# An antibody interface on a phage tail terminator protein

The binder, an antibody Fv, covered a surface of the *Zoogloea* sp. phage tail terminator protein where a helix lay beside several strands, presenting hydrophobic side chains, exposed backbone and scattered charges. All structures and binding effects described here were computed, not measured.

Target sequence: MIPDLPSVVTARLRAECAVLRDVGSAAGLDAVEDHLAAVPAAYVIPLAERPTEPPTAAQFSQLVDVAVGVVVVVSNASAYGERDISELVAVRRAVFAALLSWVPEGCLQGFAFGGGCLIKLSNNLLWWQDDFVTNYQEVL

Starting Fv: VH: QVQLQESGPGLVKPSQTLSLTCTVSGYFMDIIFYDNWIRQHPGKGLEWIGYITLWGDAVYNPSLKSRVTISRDTSKNQFSLKLSSVTAADTAVYYCARRVLFNNYWGQGTLVTVSS VL: DVVMTQSPLSLPVTLGQPASISCRSSQSDLWGLEPYSIEWFQQRPGQSPRLLIYGASNRASGVPDRFSGSGSGTDFTLKISRVEAEDVGVYYCYQSVLFLHTFGQGTKLEIK

The two are predicted to dock like this:
Amino acid sequence: MIPDLPSVVTARLRAECAVLRDVGSAAGLDAVEDHLAAVPAAYVIPLAERPTEPPTAAQFSQLVDVAVGVVVVVSNASAYGERDISELVAVRRAVFAALLSWVPEGCLQGFAFGGGCLIKLSNNLLWWQDDFVTNYQEVL
Amino acid sequence: QVQLQESGPGLVKPSQTLSLTCTVSGYFMDIIFYDNWIRQHPGKGLEWIGYITLWGDAVYNPSLKSRVTISRDTSKNQFSLKLSSVTAADTAVYYCARRVLFNNYWGQGTLVTVSS
Amino acid sequence: DVVMTQSPLSLPVTLGQPASISCRSSQSDLWGLEPYSIEWFQQRPGQSPRLLIYGASNRASGVPDRFSGSGSGTDFTLKISRVEAEDVGVYYCYQSVLFLHTFGQGTKLEIK
Repeated sequence: MIPDLPSVVTARLRAECAVLRDVGSAAGLDAVEDHLAAVPAAYVIPLAERPTEPPTAAQFSQLVDVAVGVVVVVSNASAYGERDISELVAVRRAVFAALLSWVPEGCLQGFAFGGGCLIKLSNNLLWWQDDFVTNYQEVL
Repeated sequence: QVQLQESGPGLVKPSQTLSLTCTVSGYFMDIIFYDNWIRQHPGKGLEWIGYITLWGDAVYNPSLKSRVTISRDTSKNQFSLKLSSVTAADTAVYYCARRVLFNNYWGQGTLVTVSS
Repeated sequence: DVVMTQSPLSLPVTLGQPASISCRSSQSDLWGLEPYSIEWFQQRPGQSPRLLIYGASNRASGVPDRFSGSGSGTDFTLKISRVEAEDVGVYYCYQSVLFLHTFGQGTKLEIK
């Protein structure tokens, strides 16, 4: 059974990350922009799946890597001409603490960090995406 | 396969602007990525220049920030590097690279020589 | 600014033997995110670099299992369990904490 990772991760972040004023899931970034009400916030989006190894003739299953993106949104504050990133760091630490080493229902391993990047800057908001990777067994 | 190819002049005169373009082609299934410029001086290691997000925001190496601009042309599936006021110290092989979830795709690199 | 320091810079290894490359970050405590942003790249002679390891310990697509990454805090290690002739090249650690991306100096692996 393929896990519903965006929903499972959303529930985990709501339970574990008190710093977040809002947590949800979305099909993509555009949907988040229209619904954003409070920060700091996190939104879970589905990303990609890939088999880690091709099945052999003797195998009836395969291991599938699966990823979600966690888009965090924080205030885009400046102090003395430099960007204050302390809230971004604190929120990202809370998300990492909630997800890394945690094994989601239906998965075989805890999440690993897959990389992160800036998504968007505005006058008021900083948008950052961190990607998290786990795997599950698929029966062929 | 996804392919990246650097293009631009191989010779640039001192004080001019180095301008390179990376063209991305081939089948690409990932929807989230960011695109990098990296250079390698002769006989030396790799130096990160900067990246541009899918949405067009750029982040630069602080040591180069005053001279570098990275931009994206989505309609041509291209991103570009401009490095102003070049000197001989900017002679290097320049790579473009696309970072995706499980991999990082690199161009073959292009040598840019800064010489009178 | 973050400095990534690799050791050794030159690594002659006998074919079939293990190899180990260390990488140390100068930025230790301010952000607490360095372990999760550590990557390793391989550059074979005459080729572009390729990603070996992301997130300190995860192999990229198509990377043989003789390559492994580990580490925490400011200290990270790339290991090759049994060096093969095709492993000749230069290995770079790399960090991407927030806005700062930095390569190490590189470690040249050669067969003795």

Numbering runs sequentially along each chain. Binder residues are marked VH or VL, and unmarked residues belong to the target. Each mutant was built on, and compared with, the best design so far, termed the incumbent.

## The VH loops and the strand around L118

VH Y34P replaced a CDR-H1 tyrosine that rested against C117. When it was introduced, the predicted complex was tighter, and the mutant became the incumbent. Proline kept the C117 contact, while VH Y51 now reached L118 and VH T53 reached I119. Its compact, rigid ring may have let CDR-H2 settle closer to the strand.

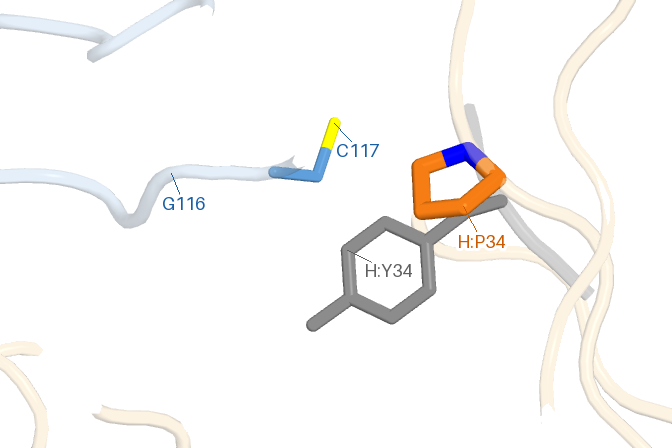
VH Y34P near G116 and C117, with the old side chain in gray, the new one in orange and target residues in blue. Dashes in these pictures mark polar contacts in a single prediction; only those that persist from model to model count as bonds in the text.

VH Y51S/VL L30F changed a CDR-H2 tyrosine that packed against L118 and hydrogen-bonded to its backbone, and a CDR-L1 leucine whose backbone bonded to R93. Put simply, the pair made the binder stick far less tightly in the model. Neither replacement held a steady contact, and VH D57 lost its bond to the L121 backbone. CDR-H2 had probably loosened, although either mutation could have been responsible.

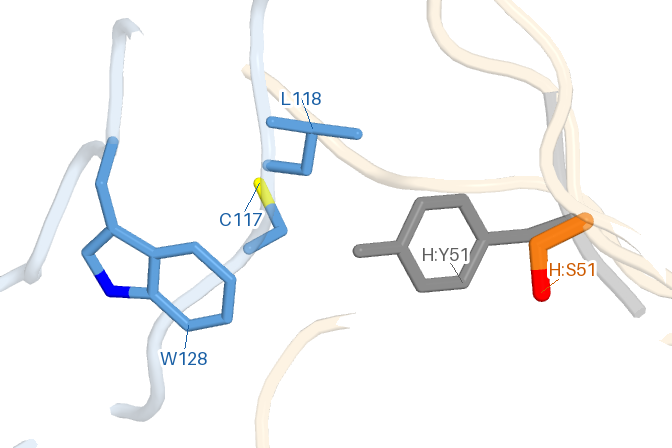
VH Y51S beside C117, L118 and W128.

VH Y51R/R99H altered the same tyrosine and the CDR-H3 arginine that bonded to the G114 backbone. This variant was a much weaker predicted binder than the incumbent. It could not be placed reliably on the target, so no contacts were available to explain the result.

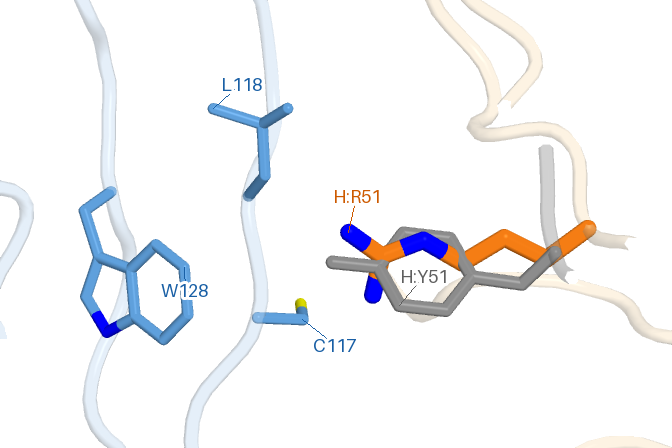
VH Y51R with C117, L118 and W128.

## The VL loops, the helix and the patch around A112

VL Y36F removed the hydroxyl from a CDR-L1 ring lying against F96, L100 and F113. With this mutation, the modelled complex was about as tight as before, and the incumbent stood. Phenylalanine kept the same partners, suggesting that this hydrophobic patch had little use for the hydroxyl.

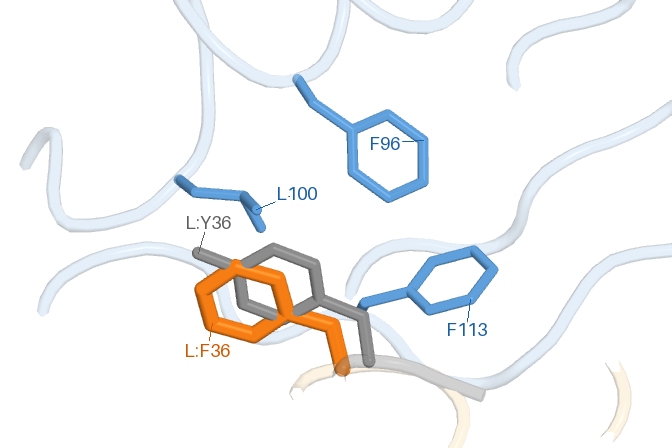
VL Y36F among F96, L100 and F113.

VL W31D/N58R replaced a CDR-L1 tryptophan that touched I85 and V89 and bonded through its backbone to R93, along with a CDR-L2 asparagine that grazed A112 and F113. The pair was predicted to make the binder hold more tightly, and both mutations were carried forward. Aspartate gave up only I85. Arginine formed a salt bridge with D65, hydrogen-bonded to Q109 and packed against A112 and V133. Its reach may have helped, as may an acidic residue near the helix's arginines, but the effects were not separated.

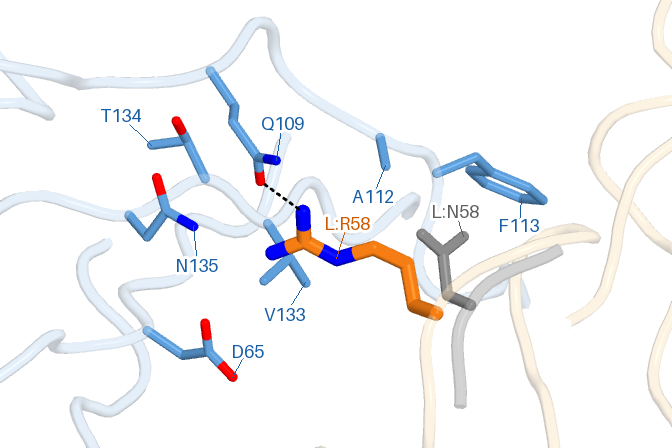
VL N58R with D65, Q109, A112, F113 and V133.

VL L30A/D31S shortened a leucine that by then had no steady contact and changed the aspartate touching V89 and R93. The variant was much like the incumbent in predicted binding and was not retained. Alanine only brushed R93, and serine preserved the aspartate's contacts, so the negative charge appeared dispensable. The salt bridge from VL R58 to D65 also disappeared.

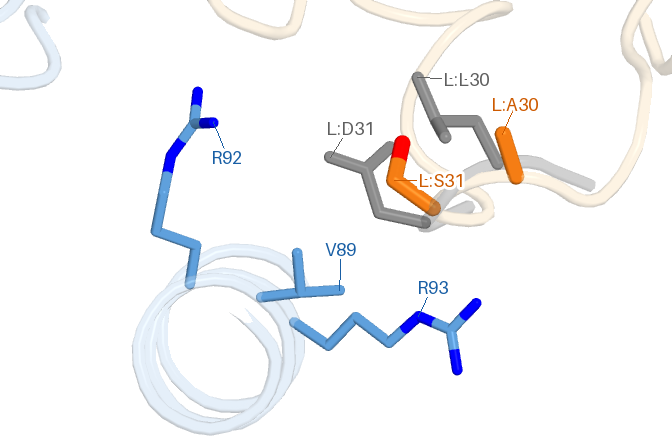
VL L30A/D31S facing V89, R92 and R93.

VL R58K exchanged the arginine spanning D65, Q109, A112 and V133 for another cation. When it was introduced, the computed complex was essentially no different, and arginine stayed. Lysine touched only A112, implying that the arginine's polar bonds contributed less than their appearance suggested.

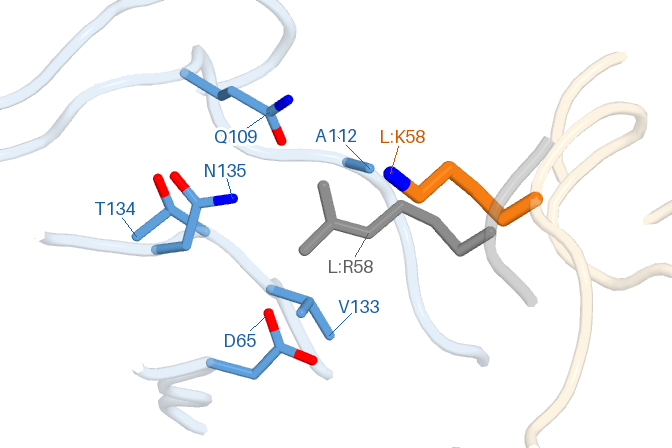
VL R58K near D65, Q109, A112 and V133.

## The central strands and their flanks

VH F33Y/VL E34I changed residues in CDR-H1 and CDR-L1 that had no steady target contact. Together they made the binder stick more tightly in the prediction, giving a new incumbent. The added hydroxyl hydrogen-bonded to D131, a natural acceptor. Isoleucine made no lasting contact, but its loop shifted: the VL D29 backbone bonded to R93, and VL L30 met V89. Either the new bond or the shift could have supplied the gain.

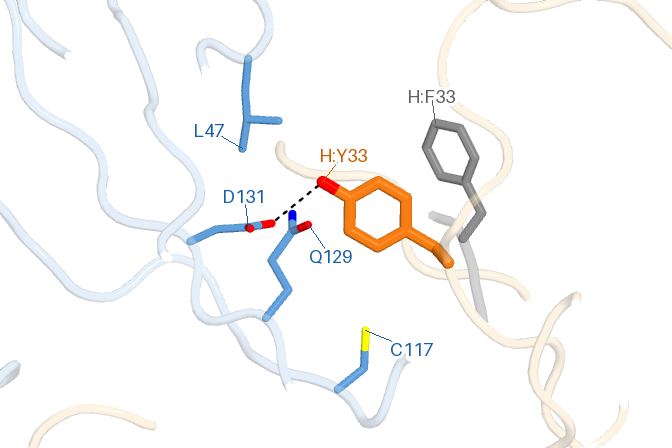
VH F33Y with L47, C117, Q129 and D131.

VH D57I/VL Y36I replaced the CDR-H2 aspartate that touched L121 and bonded to its backbone, and the tyrosine then resting on F96 and L100. This variant was expected to bind far more weakly than the incumbent. VH I57 lay against L118, which VH Y51 and VH T53 no longer packed against, while VL I36 had no steady partner. Losing a polar anchor, an aromatic ring or both was the likely cause.

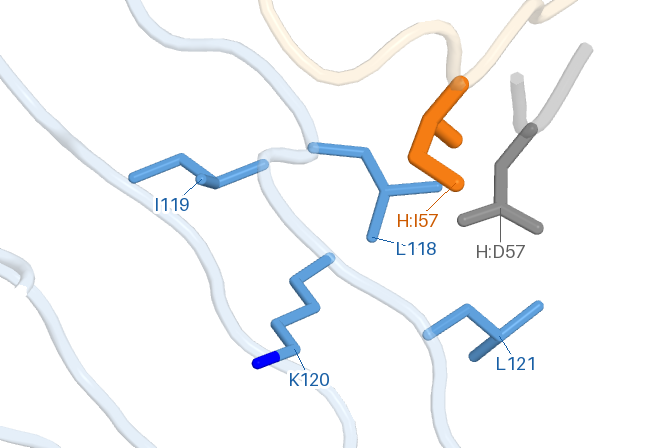
VH D57I along the strand from L118 to L121.

VL S37G/F99V trimmed a CDR-L1 serine touching F113 and a CDR-L3 phenylalanine touching I85 and W128. With these mutations, the predicted complex was weaker, and they were discarded. Glycine scarcely reached F113, valine traded I85 for Y80, and VL L98 left W128. The smaller residues probably filled these hydrophobic surfaces less well.

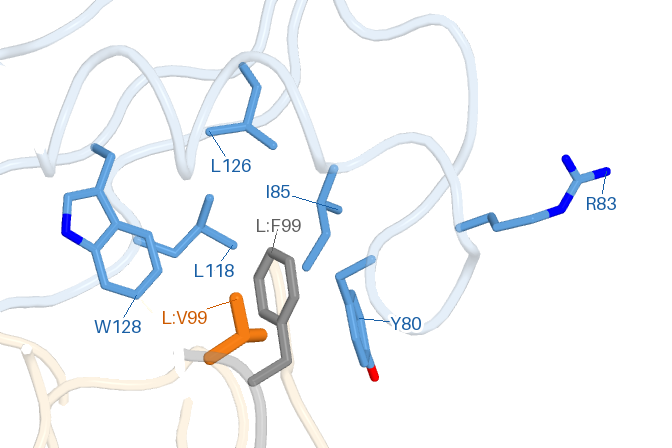
VL F99V with Y80, I85 and W128.

VH Y51L/F102L replaced the tyrosine on L118 and the CDR-H3 phenylalanine lying across R50, D65 and V133. In the model, the binder stuck about as well as before, leaving the incumbent in place. VH L51 had no steady contact, and VH L102 packed against G114 and V133. The tyrosine's bond to L118 was therefore apparently not essential, though new contacts, including VH D57 with K120, may have compensated.

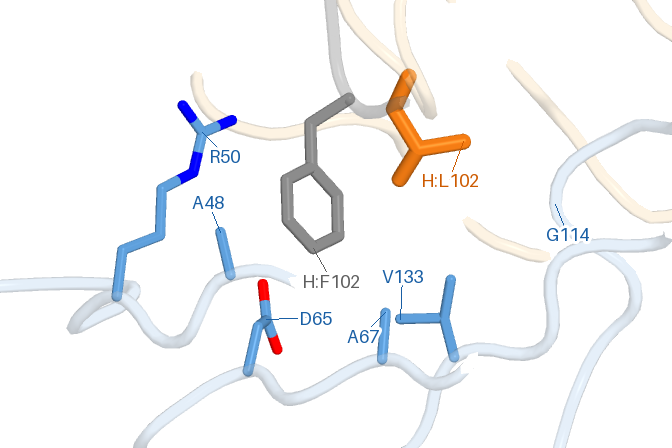
VH F102L near R50, D65, G114 and V133.

VH D57I/VL V97L changed the aspartate on L121 and a CDR-L3 valine whose backbone bonded to R92. The variant was a far weaker predicted binder than the incumbent. Leucine kept its backbone bond and added F96 and F113, whereas isoleucine left L121 for L118 and K120. VH Y51 and VH T53 again lost their packing on L118. This recurrence implicated VH D57I, plausibly because isoleucine's side chain cannot hydrogen-bond, although it was never tested alone.

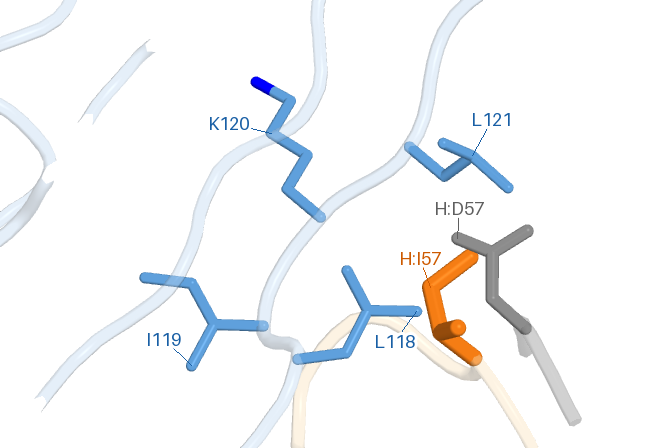
VH D57I beside L118, I119, K120 and L121.

## Around V133 and back to the helix

VL R58F replaced the arginine, which in this incumbent packed against A112 and bonded to the backbones of G110 and V133. When it was introduced, the modelled complex was weaker, so arginine remained. Phenylalanine lay against Q109 and A112 without those bonds. Since lysine had also lacked them at no evident cost, the rigid, nonpolar ring was perhaps itself a poor fit.

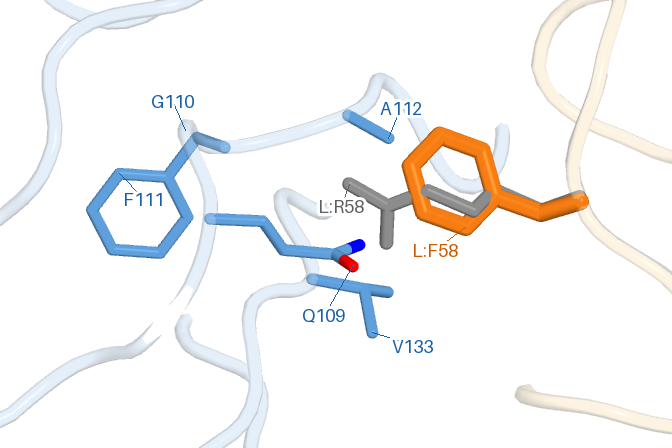
VL R58F with Q109, G110, A112 and V133.

VH Y33N/F102Y altered the tyrosine bonded to D131 and the phenylalanine across R50, D65 and V133. The pair was predicted to loosen the binder's hold and was not kept. Asparagine, probably too short to reach D131, made no steady contact. VH Y102 bonded to D65 but left R50, as did VL S61. The new hydrogen bond apparently did not offset these losses.

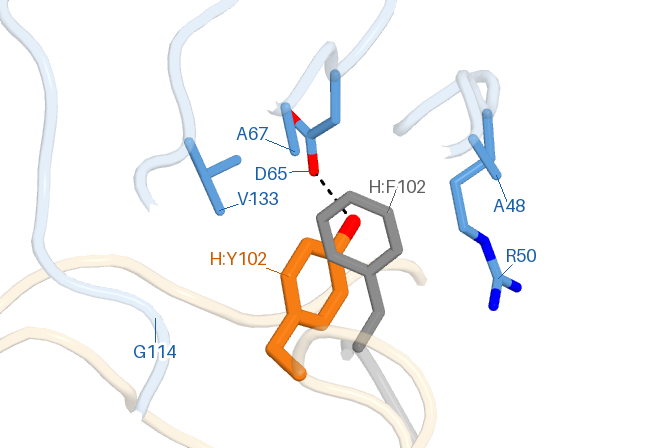
VH F102Y near R50, D65 and V133.

VL L33M/R58S changed a CDR-L1 leucine lying against R92, R93 and F96, and the arginine at G110, A112 and V133. This variant was about level with the incumbent in predicted binding and did not displace it. Methionine, similarly hydrophobic, kept the leucine's partners. Serine hardly touched A112, again suggesting that the arginine's bonds were optional.

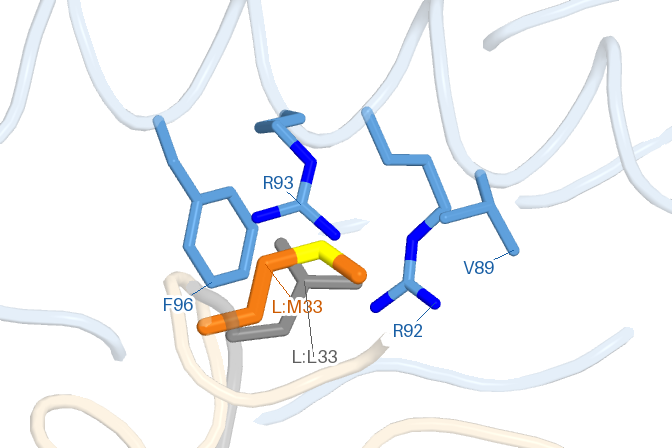
VL L33M against V89, R92, R93 and F96.

## The assembled interface

The best design overall carried VH F33Y/Y34P and VL W31D/E34I/N58R. It was predicted to bind far better than the starting Fv, with a confidently modelled interface.

Final Fv: VH: QVQLQESGPGLVKPSQTLSLTCTVSGYFMDIIYPDNWIRQHPGKGLEWIGYITLWGDAVYNPSLKSRVTISRDTSKNQFSLKLSSVTAADTAVYYCARRVLFNNYWGQGTLVTVSS VL: DVVMTQSPLSLPVTLGQPASISCRSSQSDLDGLIPYSIEWFQQRPGQSPRLLIYGASRRASGVPDRFSGSGSGTDFTLKISRVEAEDVGVYYCYQSVLFLHTFGQGTKLEIK

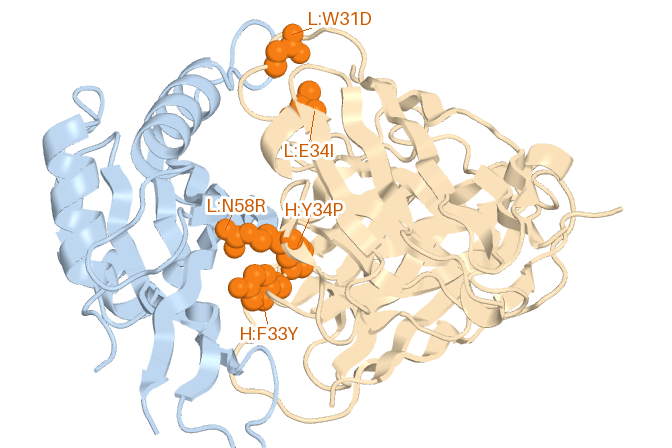
The final complex, with the target in pale blue, the binder in pale orange and side chains differing from the start as orange spheres.

## What the target wants from a binder

Along the strands, the predictions favored proline at VH 34 against C117, the only improvement isolated to one mutation. Paired mutations also supported tyrosine at VH 33 for D131 and aspartate at VH 57 for the L121 backbone. VH W55, R99 and L101 completed this face, although their individual importance was not established.

Over the helix and adjoining hydrophobic surface, the predictions favored leucine or methionine at VL 33, an aromatic ring at VL 36, and retaining VL S37 and F99. Aspartate or serine served at VL 31, where the bond to R93 came from the backbone. VL 58 accepted arginine, lysine or serine, and leucines were tolerated together at VH 51 and 102.

The predictions argued against phenylalanine at VL 58 and, less directly, isoleucine at VH 57. Other substitutions merited caution because they appeared only in unfavorable pairs, notably serine or arginine at VH 51, histidine at VH 99, asparagine at VH 33 and isoleucine at VL 36.